Q: The target is an antibiotic biosynthesis monooxygenase family protein from Gammaproteobacteria.

Its sequence is: MSNVIEIVQFQTKKGVQSTDFIRAAEPIGSWVMAQPGFLYRSLSQDEQGVWRDVVYWNSMDDAKKASEAFMREHGQSDFMTMIETSSVEMNHSCVVQSQMAECN

The starting antibody Fv, numbered sequentially along each chain, is: VH: EVQLVESGGGLVQPGGSLRLSCEASEISSDIYFMNWVRQAPGKGLEWVSIILTDGTTKYADSVKGRFTISRDNSKNTMYLQMNSLRAEDTAVYYCARYHVFMNPLFWGQGTLVTVSS VL: QSVLTQPPSVSAAPGQKVTISCSGSSSIIGRYQISWYQQLPGTAPKLLIYDNSSRASGIPDRFSGSKSGTSATLGITGLQTGDEADYYCGTFDHSRKVWVFGGGTKLTVL

Predicted complex (target, then binder):
Amino acid sequence: MSNVIEIVQFQTKKGVQSTDFIRAAEPIGSWVMAQPGFLYRSLSQDEQGVWRDVVYWNSMDDAKKASEAFMREHGQSDFMTMIETSSVEMNHSCVVQSQMAECN
Amino acid sequence: EVQLVESGGGLVQPGGSLRLSCEASEISSDIYFMNWVRQAPGKGLEWVSIILTDGTTKYADSVKGRFTISRDNSKNTMYLQMNSLRAEDTAVYYCARYHVFMNPLFWGQGTLVTVSS
Amino acid sequence: QSVLTQPPSVSAAPGQKVTISCSGSSSIIGRYQISWYQQLPGTAPKLLIYDNSSRASGIPDRFSGSKSGTSATLGITGLQTGDEADYYCGTFDHSRKVWVFGGGTKLTVL
Repeated sequence: MSNVIEIVQFQTKKGVQSTDFIRAAEPIGSWVMAQPGFLYRSLSQDEQGVWRDVVYWNSMDDAKKASEAFMREHGQSDFMTMIETSSVEMNHSCVVQSQMAECN
Repeated sequence: EVQLVESGGGLVQPGGSLRLSCEASEISSDIYFMNWVRQAPGKGLEWVSIILTDGTTKYADSVKGRFTISRDNSKNTMYLQMNSLRAEDTAVYYCARYHVFMNPLFWGQGTLVTVSS
Repeated sequence: QSVLTQPPSVSAAPGQKVTISCSGSSSIIGRYQISWYQQLPGTAPKLLIYDNSSRASGIPDRFSGSKSGTSATLGITGLQTGDEADYYCGTFDHSRKVWVFGGGTKLTVL
């Protein structure tokens, strides 16, 4: 089984401040860390204001189970209500090679 | 599991009008793009229209100006108003639902529209 | 204008393997995730594969999908007479917010 990258790209709704969205994302970050198969997550925003939520999972099965649980448990969260869902694009990629910086 | 149920198909003369409905049992519609896809007898799938979560609508060129997609969130229902119908609009019309966070497109069972004199 | 192109038909004997191709422009199939749909005679289309290679719930692992460049492939192994159907590839064009479908492939199991 290969590790999987889940990438969700989106914009927030008009009037949502980045600092408010980051605060709303904190409980989501804590939740995702507890999910079976979680490996790593980063949440970033580019200069056009586009957000990318990137999560590494141990398997596709783990990623799909987490997505189902997320919709069930956090579908009405502040985090979700701030997302402009008409802008969402979600993809998965199988990890075929990976390197991590050494701790030094 | 959520099911999609289309209704409103039938026999209509050219130039006539028909309104299709698609009902879903799930209350939340903030994560789904809703579509109409049609299939003429013996032909392939033809995308017809979409309504996004922000209310934006798009149409295939073959139906622009004649068909209008809409939704009523209070009833978990999507509609397709079809005006100025033509013989080439004869098809089975499918409701199809796209989950924006999980990417699958799921289909209803379809409703038949026949445009014939 | 070219959309997603599929062979009009394929055939193979029970127990064999078949592949169905789907090709298109780099701006559509090269950029976006491909899904596959099975339409048994007289029925609605049913999702088989989404995200290029992910099987829908209840779909056996003898169905597989892959994408490379501007070509996607549906593979079916251990063919059964019940696999005789029309198969469509499709993708959501995120830039235009429209669905694009291939012309369909009729699978005959001989």

A: Every structure and effect on binding here is computed, not measured, and reflects how a predictive model judges the interface.

Q: Heavy Met102, in CDR-H3, rests against target Ser67. What does p.Met102Ser do?

A: Predicted affinity is higher, and this becomes the best design so far. The serine has no stable partner on the target, but heavy Ile31 now packs against target Met71. Removing a long, flexible side chain may let the neighboring loops settle more comfortably.

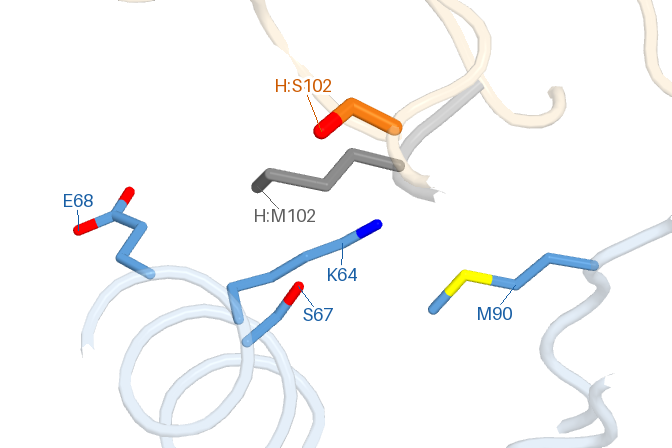
Heavy p.Met102Ser is shown with the old side chain in gray, the new one in orange, and target Lys64, Ser67, Glu68 and Met90 in blue. In every panel, a dashed line is a polar contact in that particular model; the description keeps to bonds found in a majority of the models.

Q: In CDR-H2, heavy Thr53 packs against target Thr85 and hydrogen bonds to both it and the backbone of target Ser86. How does p.Thr53Asp fare?

A: It is strongly disfavored by the calculation. Aspartate keeps the Thr85 contacts but loses the bond to the Ser86 backbone. Heavy Asp30 also loses its bond to Thr85, and Ser86 loses its packing with heavy Leu52 and its bond to heavy Asp54. Threonine's small, neutral hydroxyl group probably helps organize this whole patch.

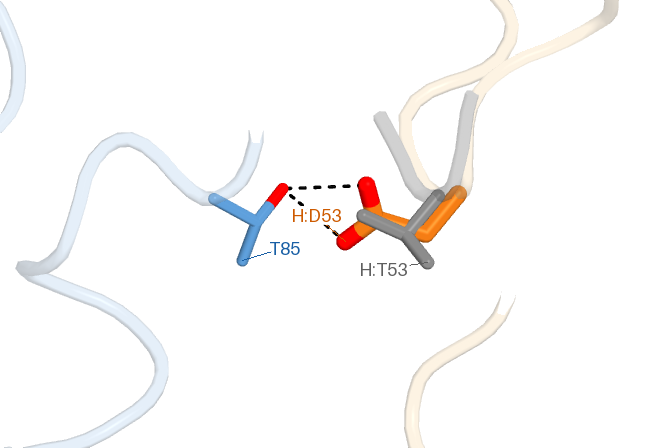
Heavy p.Thr53Asp appears beside target Thr85, with the old binder laid onto the new pose.

Q: Light His94, in CDR-L3, lies against target Glu89. What happens with p.His94Arg?

A: The modelled interaction gets much weaker. Arginine still touches Glu89 and adds a hydrogen bond to the backbone of target Val88, but forms no salt bridge. Meanwhile, heavy Asn103 loses its bond to the backbone of target Met90, and light Gln33 stops packing against target Asn91. The longer side chain seems to gain its contact by disturbing others along the strand.

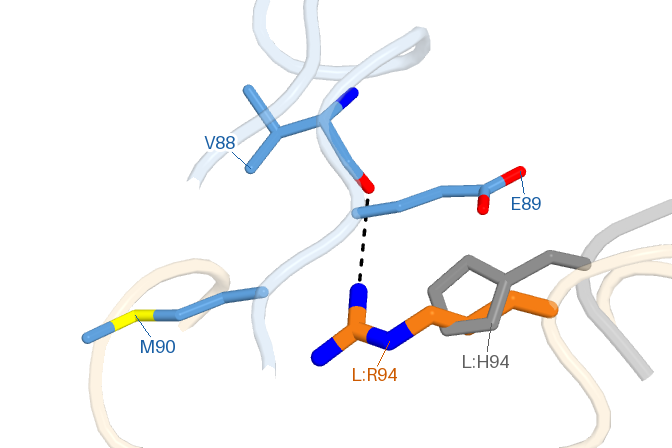
Light p.His94Arg is drawn with target Val88, Glu89 and Met90.

Q: In the same loop, light Lys97 hydrogen bonds to the backbone of target Ser86. What about p.Lys97Pro?

A: That is predicted to diminish binding greatly, and the antibody can no longer be placed reliably on the target. Proline cannot donate lysine's hydrogen bond, and its ring may also distort the loop.

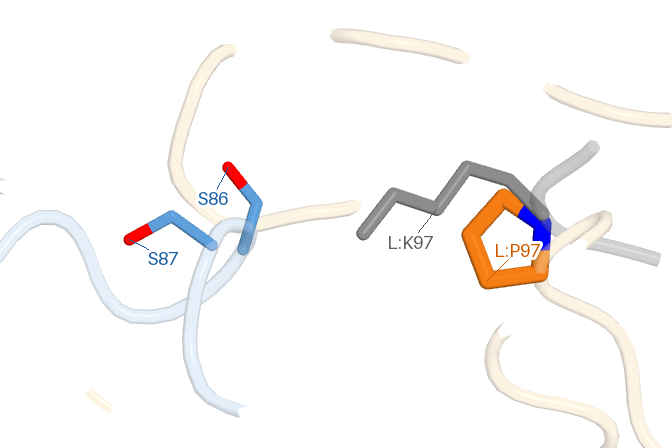
Light p.Lys97Pro is shown near target Ser86 and Ser87.

Q: Heavy Ile31, in CDR-H1, now leans on target Met71. How does p.Ile31Thr compare?

A: It is inferior by the score. Threonine only grazes Met71, and a shorter, more polar side chain is probably a poorer match for the nonpolar methionine.

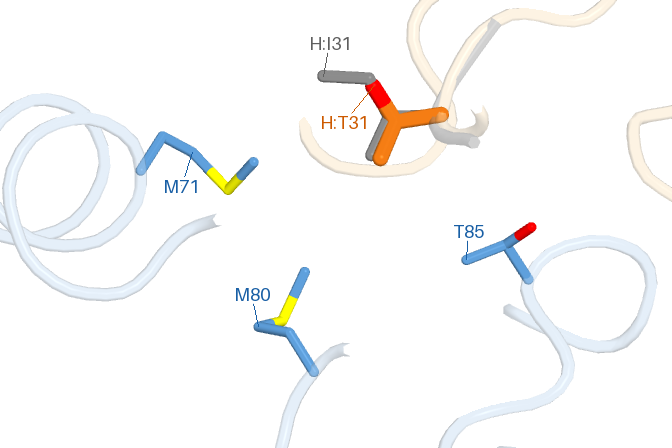
Heavy p.Ile31Thr appears with target Met71, Met80 and Thr85.

Q: Back at heavy Thr53, with its bonds to target Thr85 and Ser86, what does p.Thr53Ile give?

A: Predicted affinity is far lower, with no dependable model of the complex. Isoleucine branches as threonine does but is larger and has no hydroxyl. Together with the aspartate result, this suggests that the site needs both threonine's size and its particular hydrogen bonding.

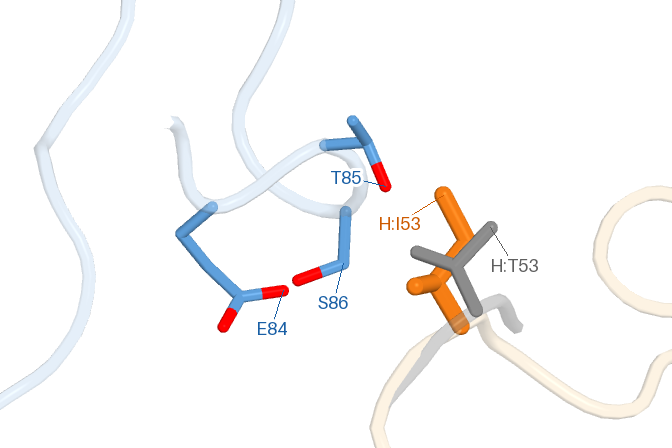
Heavy p.Thr53Ile is laid onto the earlier design's pose beside target Glu84, Thr85 and Ser86.

Q: Light Tyr32, in CDR-L1, just brushes target Glu89. What follows from p.Tyr32Asn?

A: The calculation favors it, so it joins heavy p.Met102Ser in the best design so far. The asparagine makes no lasting contact, but neighboring light Arg31 gains a salt bridge to Glu89. Removing the bulky ring may allow that pairing. It apparently outweighs two losses, the hydrogen bond from light Gln33 to target Asn91 and the packing of light Tyr50 against target Lys64.

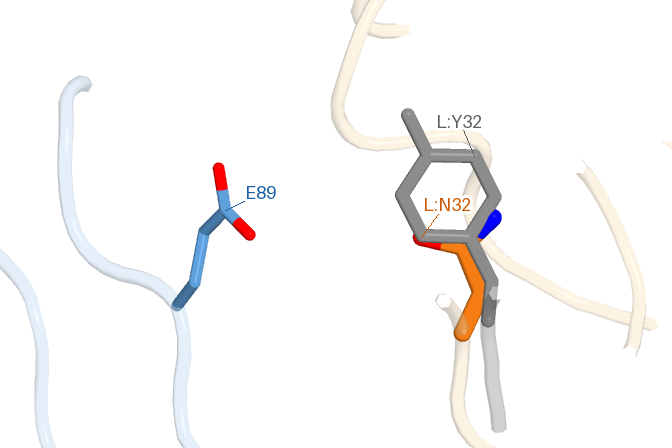
Light p.Tyr32Asn is drawn beside target Glu89.

Q: Light Ile29, also in CDR-L1, has no regular contact with the target. What is the effect of p.Ile29Leu?

A: Predicted affinity is essentially unchanged, and the substitution is not kept. Leucine also stays off the target, although light Gln33 regains its bond to target Asn91. The two similar hydrophobic residues probably support the loop about equally.

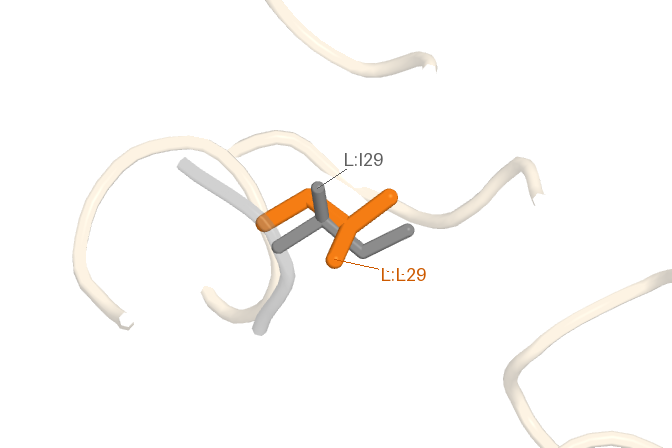
Light p.Ile29Leu is shown with no target residue close enough to draw.

Q: Light Trp99, in CDR-L3, likewise lacks a stable target partner. How about p.Trp99Leu?

A: The two designs are about level by the score, so tryptophan stays. Leucine does not engage the target either, which suggests that the interface depends little on the large ring.

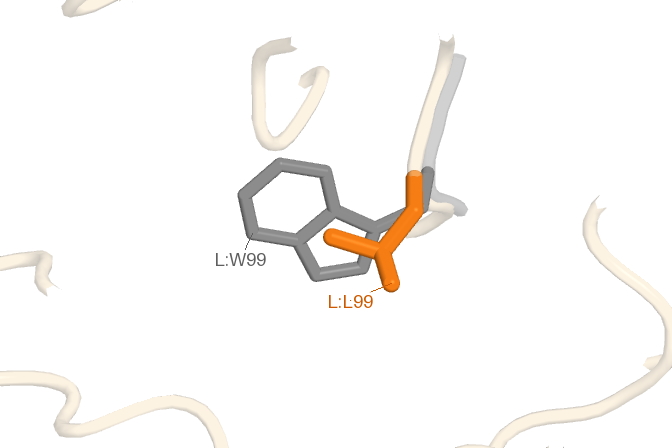
Light p.Trp99Leu appears without any target residue in drawing range.

Q: Heavy Asp54, in CDR-H2, touches and hydrogen bonds to target Ser86, while sitting near the like charge of target Glu84. What does p.Asp54Ser do?

A: It makes the modelled interaction far weaker, and no trustworthy bound arrangement emerges. Serine removes the like charge, but it may be too short to replace the carboxylate's bond to Ser86. Aspartate seems to contribute more than the repulsion costs.

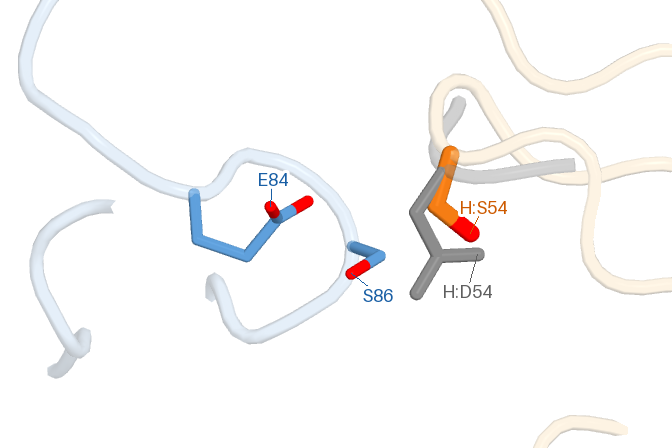
Heavy p.Asp54Ser is laid onto the earlier design's pose near target Glu84 and Ser86.

Q: Heavy Phe101, in CDR-H3, nestles among target Val8, Met71, Met80, Thr85, Val88 and Met90. What comes of p.Phe101Pro?

A: The design is far inferior by the score, and its position on the target becomes uncertain. The aromatic ring fills a mostly hydrophobic pocket and probably anchors the antibody. Proline would leave much of that space empty while constraining the backbone.

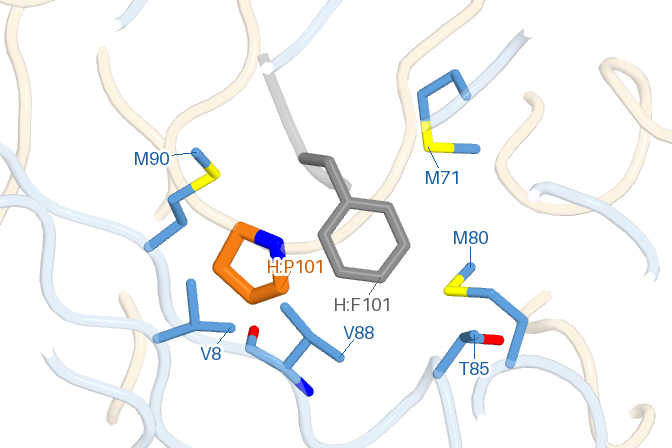
Heavy p.Phe101Pro is laid onto the earlier design's pose among target Val8, Met71, Met80, Thr85, Val88 and Met90.

Q: Heavy Leu52, in CDR-H2, sits against target Ser86. How does p.Leu52Tyr turn out?

A: Predicted affinity is lower. Tyrosine makes only glancing contact with Ser86, though the bond between light Gln33 and target Asn91 returns. A large, flat ring likely fits this spot less snugly than leucine.

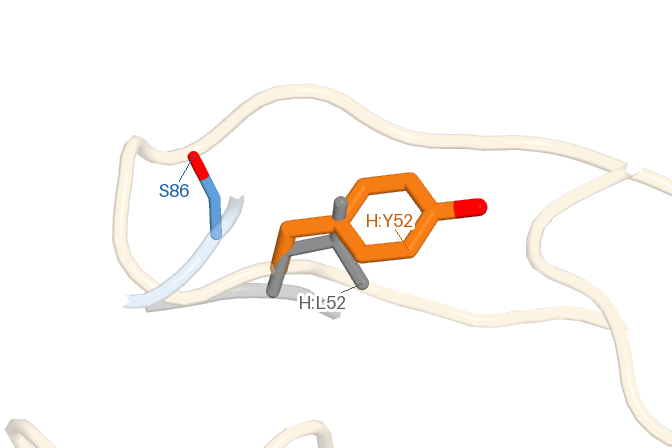
Heavy p.Leu52Tyr is shown next to target Ser86.

Q: Heavy Asp30, in CDR-H1, hydrogen bonds through its backbone to target Thr85. What happens with p.Asp30Gly?

A: The calculation disfavors it heavily. Glycine loses hold of Thr85, and renewed contacts of light Gln33 with target Asn91 and light Tyr50 with target Lys64 do not compensate. Even a backbone bond can depend on the side chain, here perhaps because glycine makes the loop too flexible.

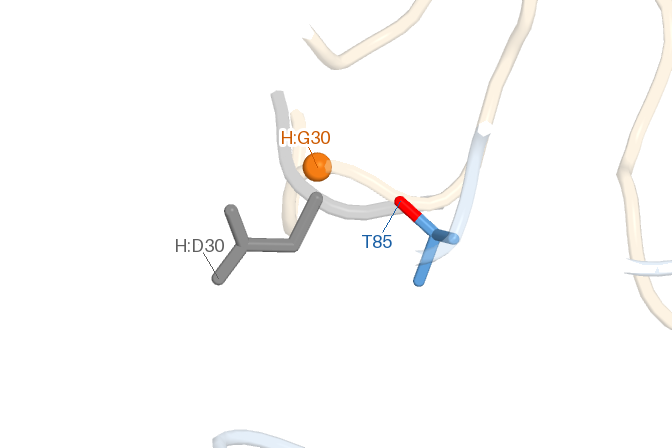
Heavy p.Asp30Gly is drawn with target Thr85.

Q: Heavy Pro104, in CDR-H3, makes no consistent contact with the target. What about p.Pro104Glu?

A: It is predicted to boost binding and is carried into the best design so far. Glutamate has no stable target partner either, and heavy Ile31 loses its packing against target Met71. The contacts do not explain the gain.

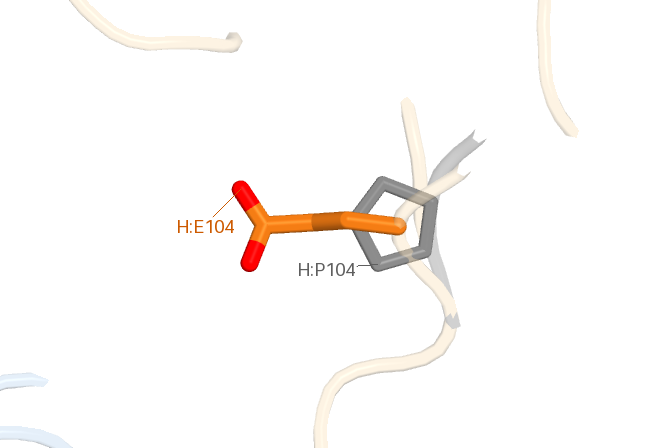
Heavy p.Pro104Glu is shown with no target residue near enough to include.

Q: Heavy Asp54 still bonds to target Ser86 and lies close to target Glu84. How does p.Asp54Ile compare?

A: Predicted affinity is much lower. Isoleucine packs against both residues but cannot form the side-chain hydrogen bond. Nonpolar contact appears to be a poor replacement on this polar surface.

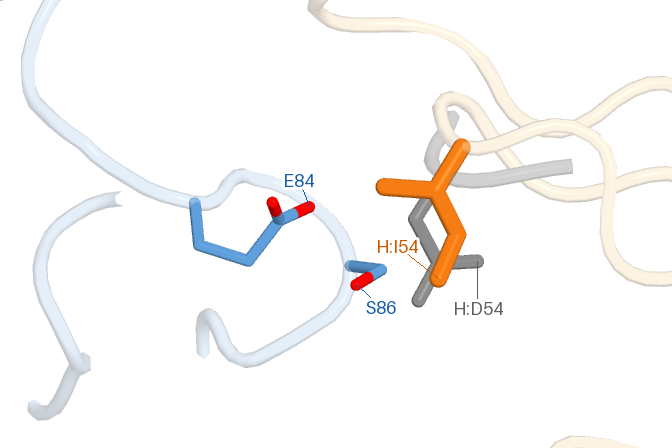
Heavy p.Asp54Ile appears beside target Glu84 and Ser86.

Q: At heavy Asp30, with its backbone bond to target Thr85, what does p.Asp30Asn give?

A: The modelled interaction is about as strong as before, and aspartate is retained. Asparagine preserves the backbone bond. Set beside the glycine result, this suggests that a side chain of about this shape matters more than its charge.

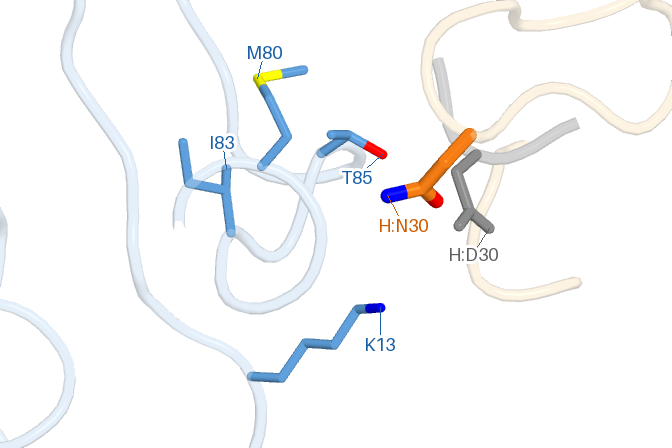
Heavy p.Asp30Asn is drawn with target Lys13, Met80, Ile83 and Thr85.

Q: Heavy Val100, in CDR-H3, touches target Val88. What is the effect of p.Val100Ile?

A: The substitution is predicted to diminish binding. Isoleucine keeps the Val88 contact and also reaches target Thr85, but heavy Phe101 loses its own contact with Thr85. The extra carbon may crowd the neighboring ring.

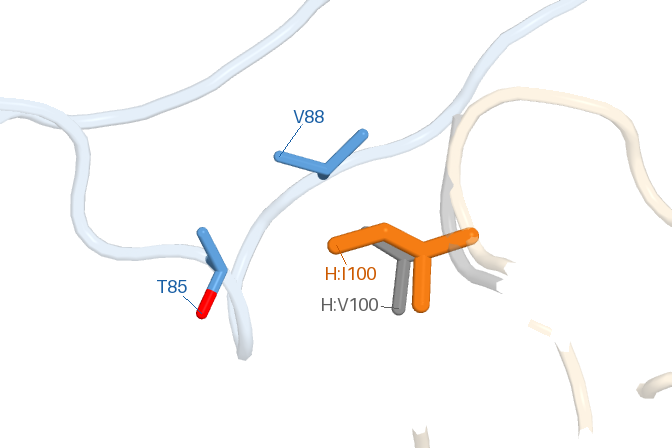
Heavy p.Val100Ile is shown with target Thr85 and Val88.

Q: And how does heavy p.Asp54Pro fare, replacing the aspartate that bonds to target Ser86 near target Glu84?

A: The modelled interaction gets weaker. Proline makes no persistent contact, heavy Thr53 loses its bond to the Ser86 backbone, and target Thr85 gains packing from heavy Asp30 while losing it from heavy Phe101. All three replacements point to a need for aspartate's hydrogen bonding, though the contacts do not show why proline costs less than serine or isoleucine.

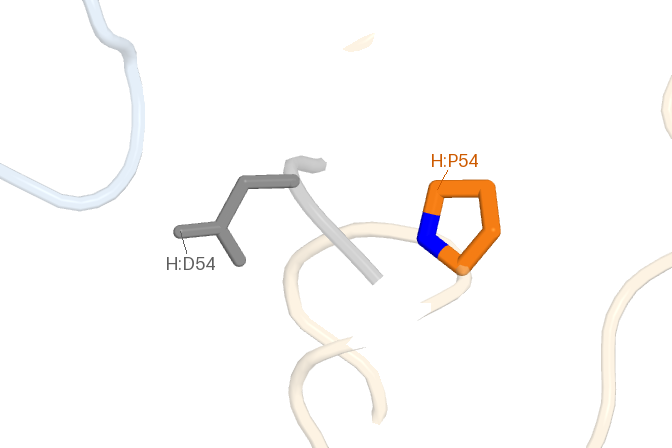
Heavy p.Asp54Pro is shown with the old binder laid onto the new pose and no target residue close enough to draw.

Q: Which design is best overall?

A: It is the one with heavy p.Met102Ser/p.Pro104Glu and light p.Tyr32Asn. It is far superior to the start by the score, and its interface is predicted with confidence.

Its sequence is: VH: EVQLVESGGGLVQPGGSLRLSCEASEISSDIYFMNWVRQAPGKGLEWVSIILTDGTTKYADSVKGRFTISRDNSKNTMYLQMNSLRAEDTAVYYCARYHVFSNELFWGQGTLVTVSS VL: QSVLTQPPSVSAAPGQKVTISCSGSSSIIGRNQISWYQQLPGTAPKLLIYDNSSRASGIPDRFSGSKSGTSATLGITGLQTGDEADYYCGTFDHSRKVWVFGGGTKLTVL

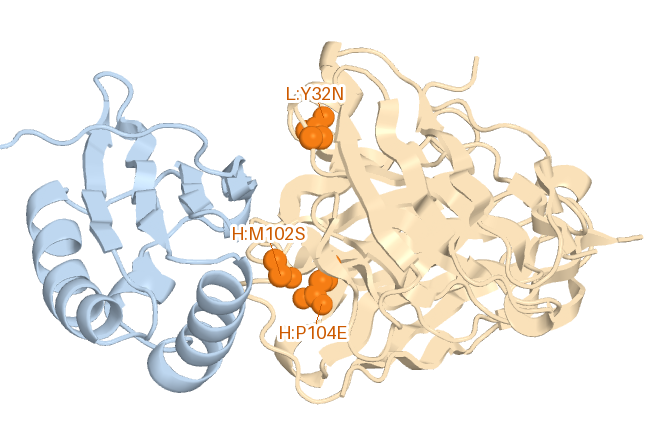
The whole final complex shows the target in pale blue and the binder in pale orange, with side chains that differ from the start as orange spheres.

Q: What does this target want from a binder?

A: The predictions favor a hydrophobic anchor beside a precise polar network. Heavy Phe101 supplies the anchor, an aromatic ring among target Val8, Met71, Met80, Thr85 and Val88, with compact heavy Val100 alongside. Around target Thr85 and Ser86, they favor the hydroxyl of heavy Thr53, the carboxylate of heavy Asp54, aliphatic heavy Leu52 and the hydrogen bond donor light Lys97. Either aspartate or asparagine serves at heavy position 30.

Along the adjoining strand, light His94 and light Arg31 meet target Glu89 with packing and a salt bridge, while heavy Asn103 bonds to the backbone of target Met90. Light Asp51 also pairs with target Lys64, although of these four binder residues only His94 is tested by substitution.

The predicted gains come from residues with little or no direct contact: smaller polar side chains at heavy 102 and light 32, and glutamate at heavy 104. The calculation argues against extra bulk at heavy 52, heavy 100 or light 94, threonine at heavy 31, and glycine or proline in place of the contacting residues tested. It also disfavors giving up a well-placed hydrogen bond merely to remove a nearby like charge.